User: The target is a glutaredoxin family protein from a Lentisphaerota bacterium.

Target sequence: MTWQDLSRHRLVVYSTTWCPDCHRLKRVFQGRGVAFTEIDIDADAAAAERLQKATGRTAIPFVQIDDAGMIRGWHEGEPGRFSETRFLEEAEALLKGVGKA

Starting antibody Fv, numbered sequentially along each chain: VH: DVQLQESGPSLVKPSQTLSLTCSVTGDSRGSLLWSWIRKFPGNRLEYMGYVFYSGTTVYNPSLKSRISITRDTSKNQYYLDLNSVTTEDTATYYCANLPYRYWGQGTLVTVSA VL: DIVLTQSPATLSVTPGNSVSLSCRASQSIGSHLHWYQQKSHESPRLLIKYASTRVSGIPSRFSGSGSGTDFTLSINSVETEDFGMYFCQQTGDLLFTFGGGTKLEIK

This is the structural model for those sequences.
């Protein structure tokens, strides 16, 4: 899966302003020309509840892809570093799960 | 509820490293980041930096060459190291979480020869 | 850095009167502005989050308003327990900052 492939989907980023991983994810999307909308979980309590119900936590960022579900927008390890390869692999896996059903 | 307690030395000599520990007890599973803040004489507050639940850190640029914030999630402890201190680093040091409802009681650190 | 300028530095008030405290940001921070009270020998206490949302347990005489760059904390009918320092703090950017504070004291 390429960034061009991903950009053809509807992306919703669950985020807030004080989230460093959220800022990094958005910079990656912007640098790759990937459009997205944002939901600020500090401003939208219902969205925060939906996020917790869907993922079992209030961690951010998460990226909803179409109606297929959500994937995490961060990877543990080095401070602040987003793995584009792992993100695209997780996005592809999510989308393939929907296609196989 | 969450409780935070700062611990460490109350007196540090110039040029040494100031090392503080924040010990967290209670249900902290809803907390996303852990901050260090200091209050100077004269009531000025300065945000020093924080560590996000993912391990990502953000530091005040005025401190970034001297500051390190680390954690041991198994002990539920968060650490501040501030290198090469001067008397201008004399302050009351607090740890706090997000949401910023929970703060430690603060610990006064004096930097003096 | 986003600079928060609080005014006045000191506000003297007779209990029972109402007051307004100002916080101005050097650039727009939307509604990502929070208000704290700090009394002598105590840790800061969060009063208002997100410009206008009163934290659970905070008396209704406290209210916040504003967005963008200009924010106000209002205290209707000040009580003797309200005297102390008040700080604004922003989370509109990754680098958080505090205002210089307003001291609320008895007239």
């Amino acid at each position: 899966m390429t960034w061009q492939d991903l950009s053809r989907h509807r992306l919703v980023v669950y985020s807030t302003t004080w989230c460093p991983d959220c800022h990094r994810l958005k910079r990656v999307f912007q640098g790759r020309g990937v459009a997205f909308t944002e939901i600020d979980i500090d401003a939208d309590a219902a969205a925060a509840e939906r996020l917790q119900k869907a993922t079992g936590r209030t961690a951010i960022p998460f990226v909803q892809i179409d109606d297929a579900g959500m994937i995490r927008g961060w990877h543990e390890g080095e401070p602040g570093r987003f793995s584009e390869t792992r993100f695209l692999e997780e996005a592809e896996a999510l989308l393939k799960g929907v296609g196989k059903a | 509820d969450v409780q935070l307690q700062e611990s460490g030395p109350s007196l540090v000599k110039p040029s040494q490293t100031l090392s503080l520990t924040c010990s967290v007890t209670g249900d902290s599973r809803g907390s996303l980041l852990w901050s260090w803040i200091r209050k100077f004489p004269g009531n000025r507050l300065e945000y020093m930096g924080y560590v996000f639940y993912s391990g990502t850190t953000v530091y005040n640029p005025s401190l970034k060459s001297r500051i390190s914030i680390t954690r041991d999630t198994s002990k539920n402890q968060y650490y501040l190291d501030l290198n090469s201190v001067t008397t201008e680093d004399t302050a009351t040091y607090y740890c706090a979480n997000l949401p910023y409802r929970y703060w430690g009681q603060g610990t006064l650190v004096t930097v003096s020869a | 850095d986003i600079v928060l300028t609080q005014s006045p530095a000191t506000l003297s008030v007779t209990p029972g009167n109402s007051v307004s405290l100002s916080c101005r940001a050097s650039q727009s921070i939307g509604s990502h502005l929070h208000w704290y009270q700090q009394k002598s020998h105590e840790s800061p206490r969060l009063l208002i989050k997100y410009a206008s949302t009163r934290v659970s347990g905070i008396p209704s005489r406290f209210s916040g308003s504003g967005s963008g760059t200009d924010f106000t904390l209002s205290i209707n009918s000040v009580e003797t327990e309200d005297f102390g320092m008040y700080f604004c703090q922003q989370t509109g950017d990754l680098l958080f900052t505090f205002g210089g504070g307003t001291k609320l004291e008895i007239k």

All structures and binding effects here are computed predictions, not measurements.

The first trial is VL G92D/F96Y. G92 grazes target T17, and F96 rests against target W18. Is this variant a tighter or a looser binder than the start?

Advisor: Far looser, by prediction, so the start remains the current lead. Neither new side chain can be placed reliably, which leaves the cause unclear.

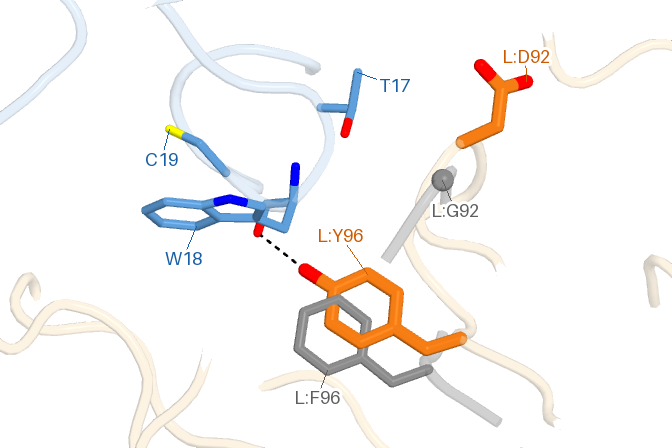
VL G92D/F96Y near target T17, W18 and C19, with old side chains gray, new ones orange and target residues blue. Dashes in these pictures mark polar contacts in a single prediction; some don't hold up in repeat predictions, and the text doesn't count them.

User: VH L32 lies against target W18 and I60, while VH Y53 contacts target A59 and W74 and hydrogen-bonds to the I60 backbone. Does L32G/Y53N tighten or loosen the modelled complex?

Advisor: It loosens it greatly and is dropped. No dependable pose emerges. Removing two large side chains probably costs nonpolar packing, though their effects cannot be separated.

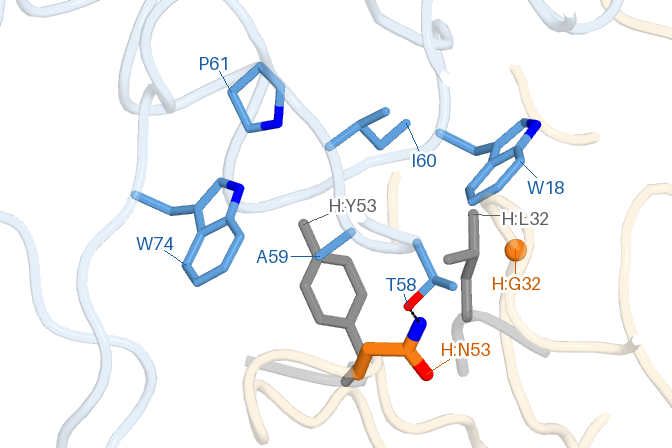
VH L32G/Y53N beside target W18, A59, I60 and W74.

User: VH R101 has no lasting target contact, and VL H32 touches target T17 and hydrogen-bonds to D40. Does VH R101Y/VL H32Y retain less affinity than the current lead?

Advisor: No, predicted affinity is about the same, and the lead stays. VL Y32 keeps both contacts, and VH Y101 hydrogen-bonds to target D42. Target W18 gains packing from VH P99 but loses it from VL T91, so the changes may balance.

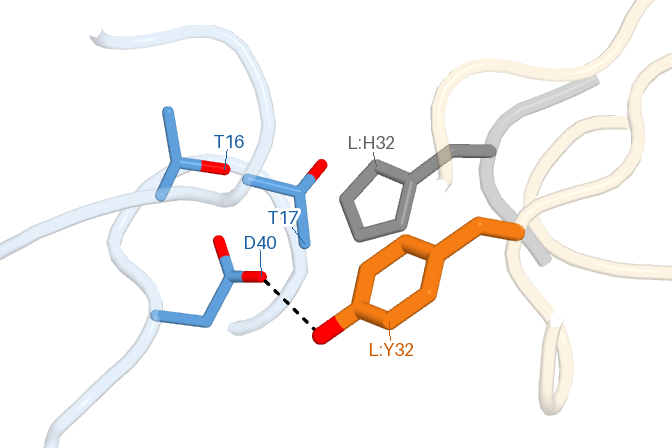
VL H32Y with target T16, T17 and D40.

User: VH L33 touches target W18, and VH S54 hydrogen-bonds to target D21 and contacts W74. Is L33W/S54N harmful or helpful?

Advisor: Harmful, the prediction suggests, so it is not kept. VH W33 still meets target W18, and VH N54 keeps the D21 bond while trading target W74 for R81. However, VH F52 and T56 lose their contacts with target D21, and VH V58 leaves target P20. The added bulk may displace these neighbours.

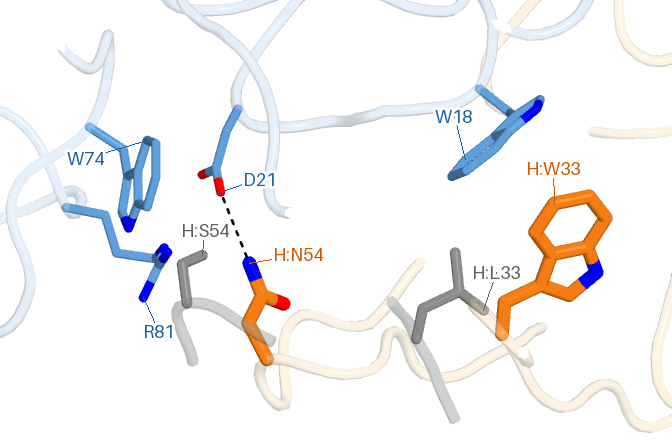
VH L33W/S54N among target W18, D21, W74 and R81.

User: VH G30 only brushes target T58, and VL F96 sits against target W18. Does VH G30H/VL F96L make a tighter or a looser binder?

Advisor: Tighter, as modelled, and it becomes the current lead. VH H30 packs against target T58. VL L96 hardly reaches target W18, but VH P99 now contacts that ring. Histidine plausibly adds surface that glycine lacks, though either replacement could be responsible.

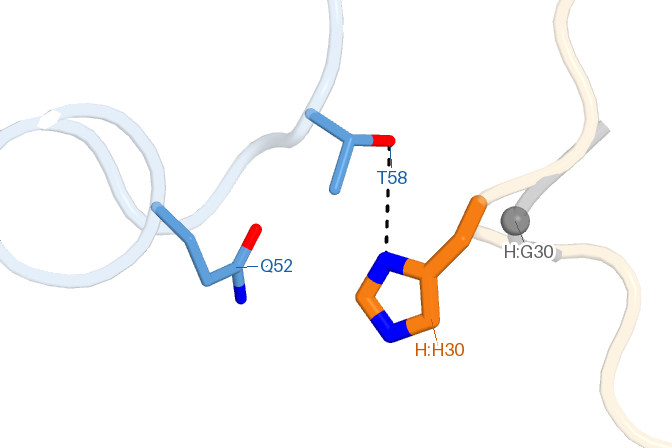
VH G30H near target Q52 and T58.

User: VH F52 spans target W18, C19, P20 and D21. In the model, does F52L tighten or loosen the complex?

Advisor: It loosens it, so F52 stays. Leucine reaches only target W18 and P20, and VH Y53 loses hydrogen bonds to target W74 and the I60 backbone. A broad, flat ring probably covers this stretch better than a smaller, branched side chain.

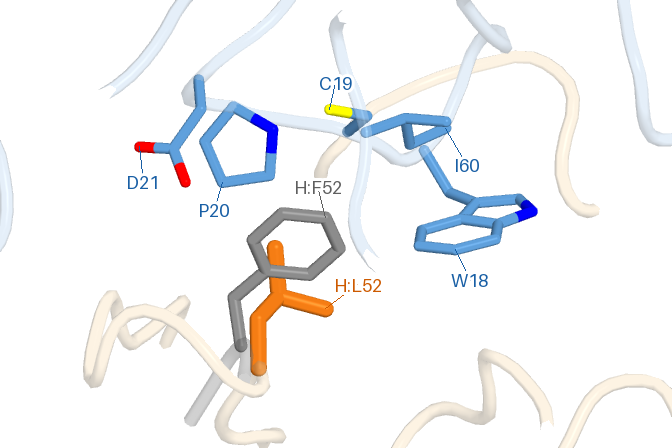
VH F52L alongside target W18 through D21 and I60.

User: In the current lead, VH Y100 hydrogen-bonds to target D42. Does the Y100W variant retain less affinity?

Advisor: No, it is expected to retain about as much, and the lead is unchanged. Tryptophan makes no persistent target contact, which suggests that the tyrosine's bond contributes little.

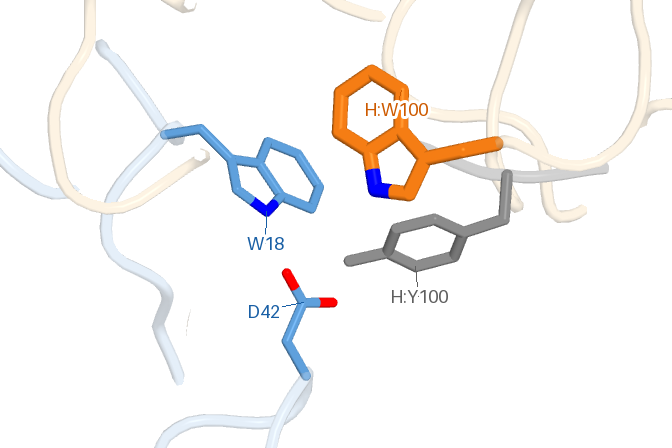
VH Y100W with target W18 and D42.

User: VL G92 grazes target T17, while VL L94 nestles against target W18, C19, P20 and H23. Is G92P/L94G harmful or helpful?

Advisor: Very harmful to predicted binding, and it is discarded. VL P92 still only grazes target T17, and VL G94 merely skims target T17, W18 and H23. Losing leucine's packing is a likely cause, although proline could also strain the loop.

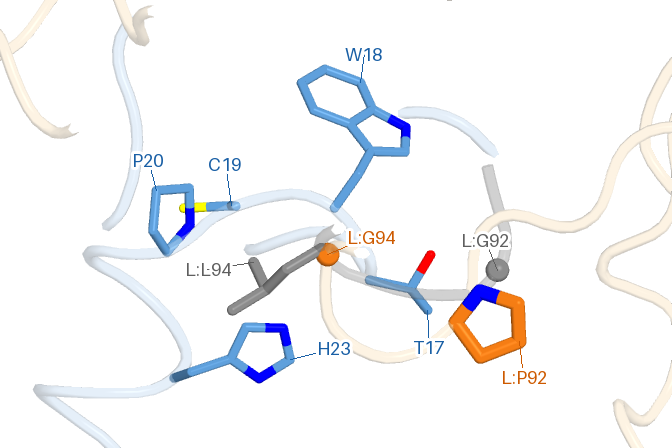
VL G92P/L94G beside target T17 through P20 and H23.

User: VH Y50 hydrogen-bonds to the target W18 backbone and touches P20, and VL L94 covers target W18 through P20 and H23. Is VH Y50F/VL L94N tighter or looser than the current lead?

Advisor: Much looser, by prediction, so the lead holds. The pose is too uncertain to supply contacts. Phenylalanine lacks the bonding hydroxyl, and asparagine puts a polar amide at a largely nonpolar patch, so either could hurt.

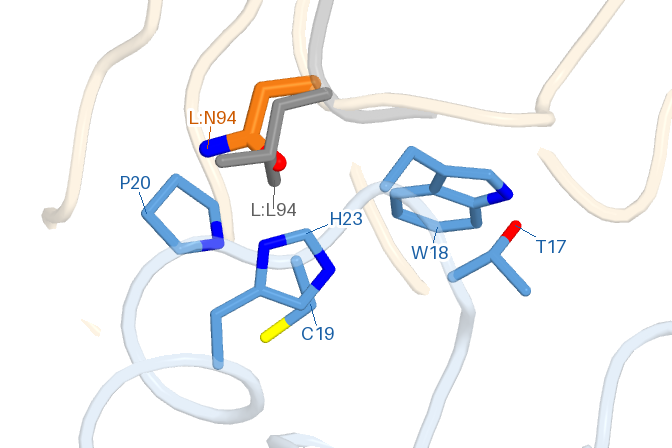
VL L94N near target W18, C19, P20 and H23.

User: VL T91 touches target W18 and bonds through its own backbone to target T17. VL D93 lightly brushes target T17, W18 and H23. Does T91N/D93G tighten or loosen the computed complex?

Advisor: It loosens it and is set aside. VL N91 keeps both interactions, and VL G93 grazes target T17 and W18. VL H32 gains packing with target D42, while VH Y53 loses its bond to target W74. These shifts do not clearly explain the decline.

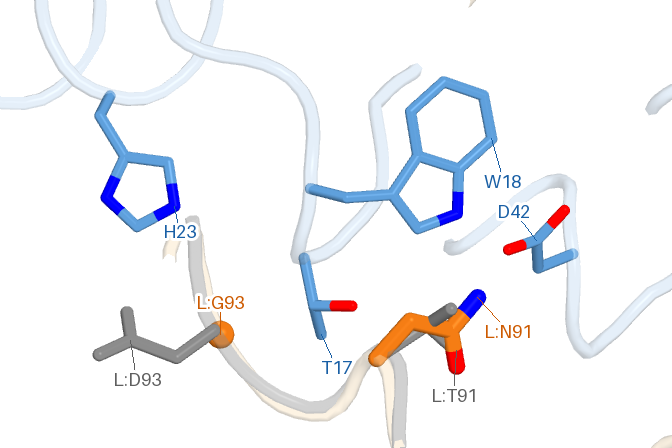
VL T91N/D93G with target T17, W18, H23 and D42.

User: VL D93L/L94S replaces that same lightly touching aspartate and the leucine over target W18, C19, P20 and H23. Does it retain less affinity?

Advisor: Yes, far less in the prediction, so it is not adopted. VL L93 scarcely meets target T17 and W18. VL S94 hydrogen-bonds to the target W18 backbone and touches W18 and P20, but no longer C19 or H23. The new bond apparently cannot make up for leucine's wider coverage, though D93L may share the blame.

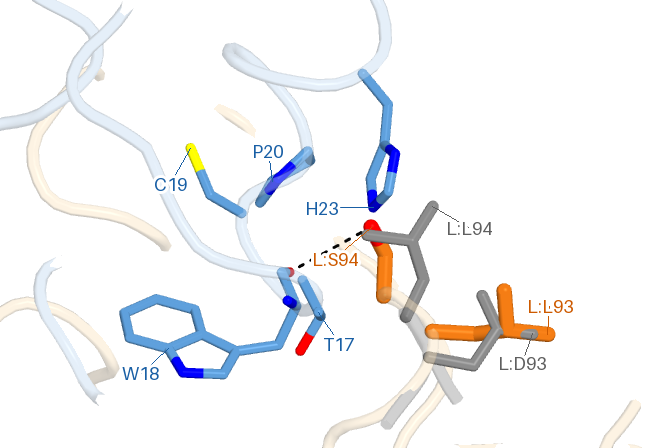
VL D93L/L94S alongside target T17 through P20 and H23.

User: VH Y53 rests on target A59 and W74 and hydrogen-bonds to W74 and the I60 backbone. Is Y53F harmful or helpful?

Advisor: Helpful, according to the model, and this variant becomes the current lead. Both hydrogen bonds disappear, and the ring packs against target A59, I60 and W74. This nonpolar patch seems to prefer a plain ring, perhaps because the hydroxyl's bonds do not repay the cost of removing it from water.

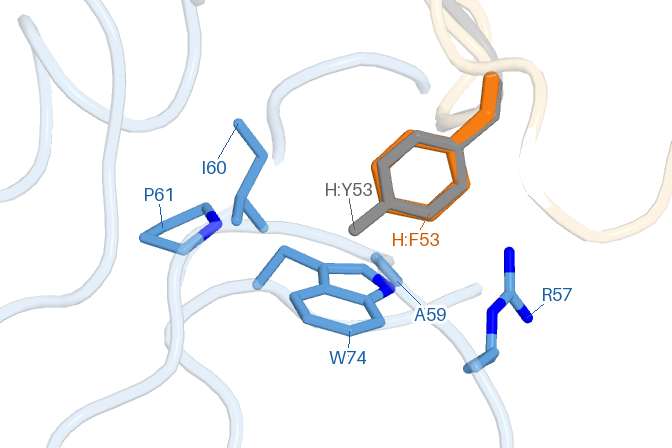
VH Y53F among target A59, I60, P61 and W74.

User: VH F53 now covers target A59, I60 and W74, and VH P99 touches target W18. Does F53V/P99V bind more tightly or more loosely?

Advisor: Far more loosely, as computed, and the lead stands. VH V99 still contacts target W18, but VH V53 reaches only target A59. That points to the missing ring, although losing proline's rigidity may also matter.

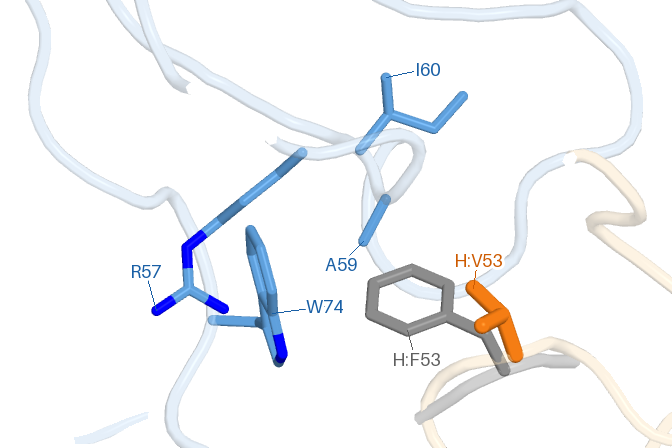
VH F53V near target R57, A59, I60 and W74.

User: In the current lead, VH F52 contacts target W18 through D21 and I60, beside VH F53 on target A59, I60 and W74. Does F52Y/F53S tighten or loosen the modelled complex?

Advisor: It loosens it, so both phenylalanines stay. VH Y52 still spans target W18 through D21 and hydrogen-bonds to the I60 backbone. VH S53 only skims target A59, and VH L32 loses target I60. Reduced nonpolar packing probably outweighs the added bond.

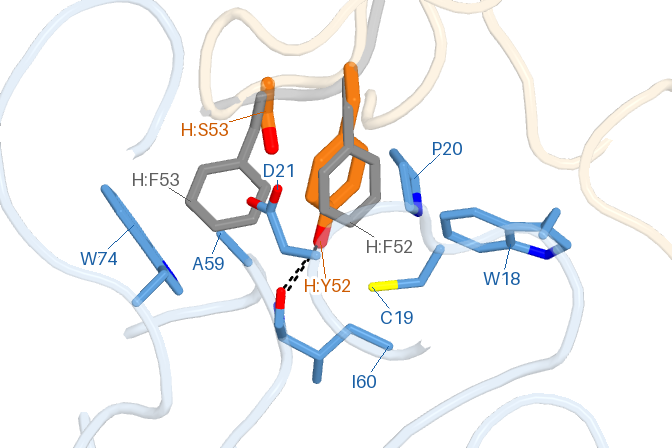
VH F52Y/F53S with target W18 through D21, A59, I60 and W74.

User: VH Y100 has no stable target contact in the current lead, while VL T91 touches target W18 and makes its backbone bond to target T17. Does VH Y100E/VL T91L retain less affinity?

Advisor: No, it is predicted to hold more, and it becomes the current lead. VH E100 also lacks a stable contact. VL L91 keeps both interactions, and VL L96 now settles against target W18. A snugger nonpolar enclosure of that tryptophan is plausible, but neither replacement is tested alone.

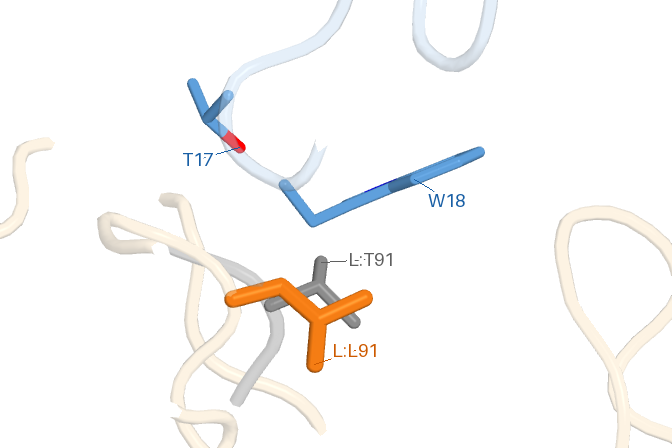
VL T91L beside target T17 and W18.

User: Which design is best overall?

Advisor: The one carrying VH G30H/Y53F/Y100E and VL T91L/F96L. It is predicted to bind far better than the start, with a confidently modelled interface.

Its sequence is: VH: DVQLQESGPSLVKPSQTLSLTCSVTGDSRHSLLWSWIRKFPGNRLEYMGYVFFSGTTVYNPSLKSRISITRDTSKNQYYLDLNSVTTEDTATYYCANLPERYWGQGTLVTVSA VL: DIVLTQSPATLSVTPGNSVSLSCRASQSIGSHLHWYQQKSHESPRLLIKYASTRVSGIPSRFSGSGSGTDFTLSINSVETEDFGMYFCQQLGDLLLTFGGGTKLEIK

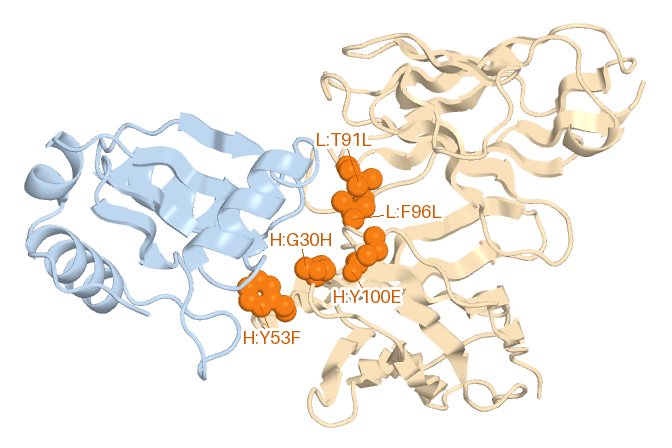
The final complex, with the target pale blue, the binder pale orange and side chains that differ from the start as orange spheres.

User: What does this target want from a binder?

Advisor: The predictions favor nonpolar side chains around target W18, supplied by VH L32, L33, L98 and P99 and VL L91, L94 and L96. They also favor an aromatic ring at VH 52 across target W18 through D21, and phenylalanine at VH 53 against target A59, I60 and W74. Single replacements support both ring choices.

Polar contacts surround this core. VH Y50 bonds to the target W18 backbone, VH S54 and T56 to target D21, and the VL 91 backbone to target T17. VH R101 and VL Y50 engage target D42. VH H30 adds packing at target T58, though its separate benefit is unknown, and VH 100 appears tolerant.

The predictions argue against shrinking VH 52 or 53 and, from paired replacements only, against small or polar residues at VL 94, replacing VL G92, or enlarging VH 33 and 54 together. They do not favor giving up broad nonpolar packing for an extra hydrogen bond.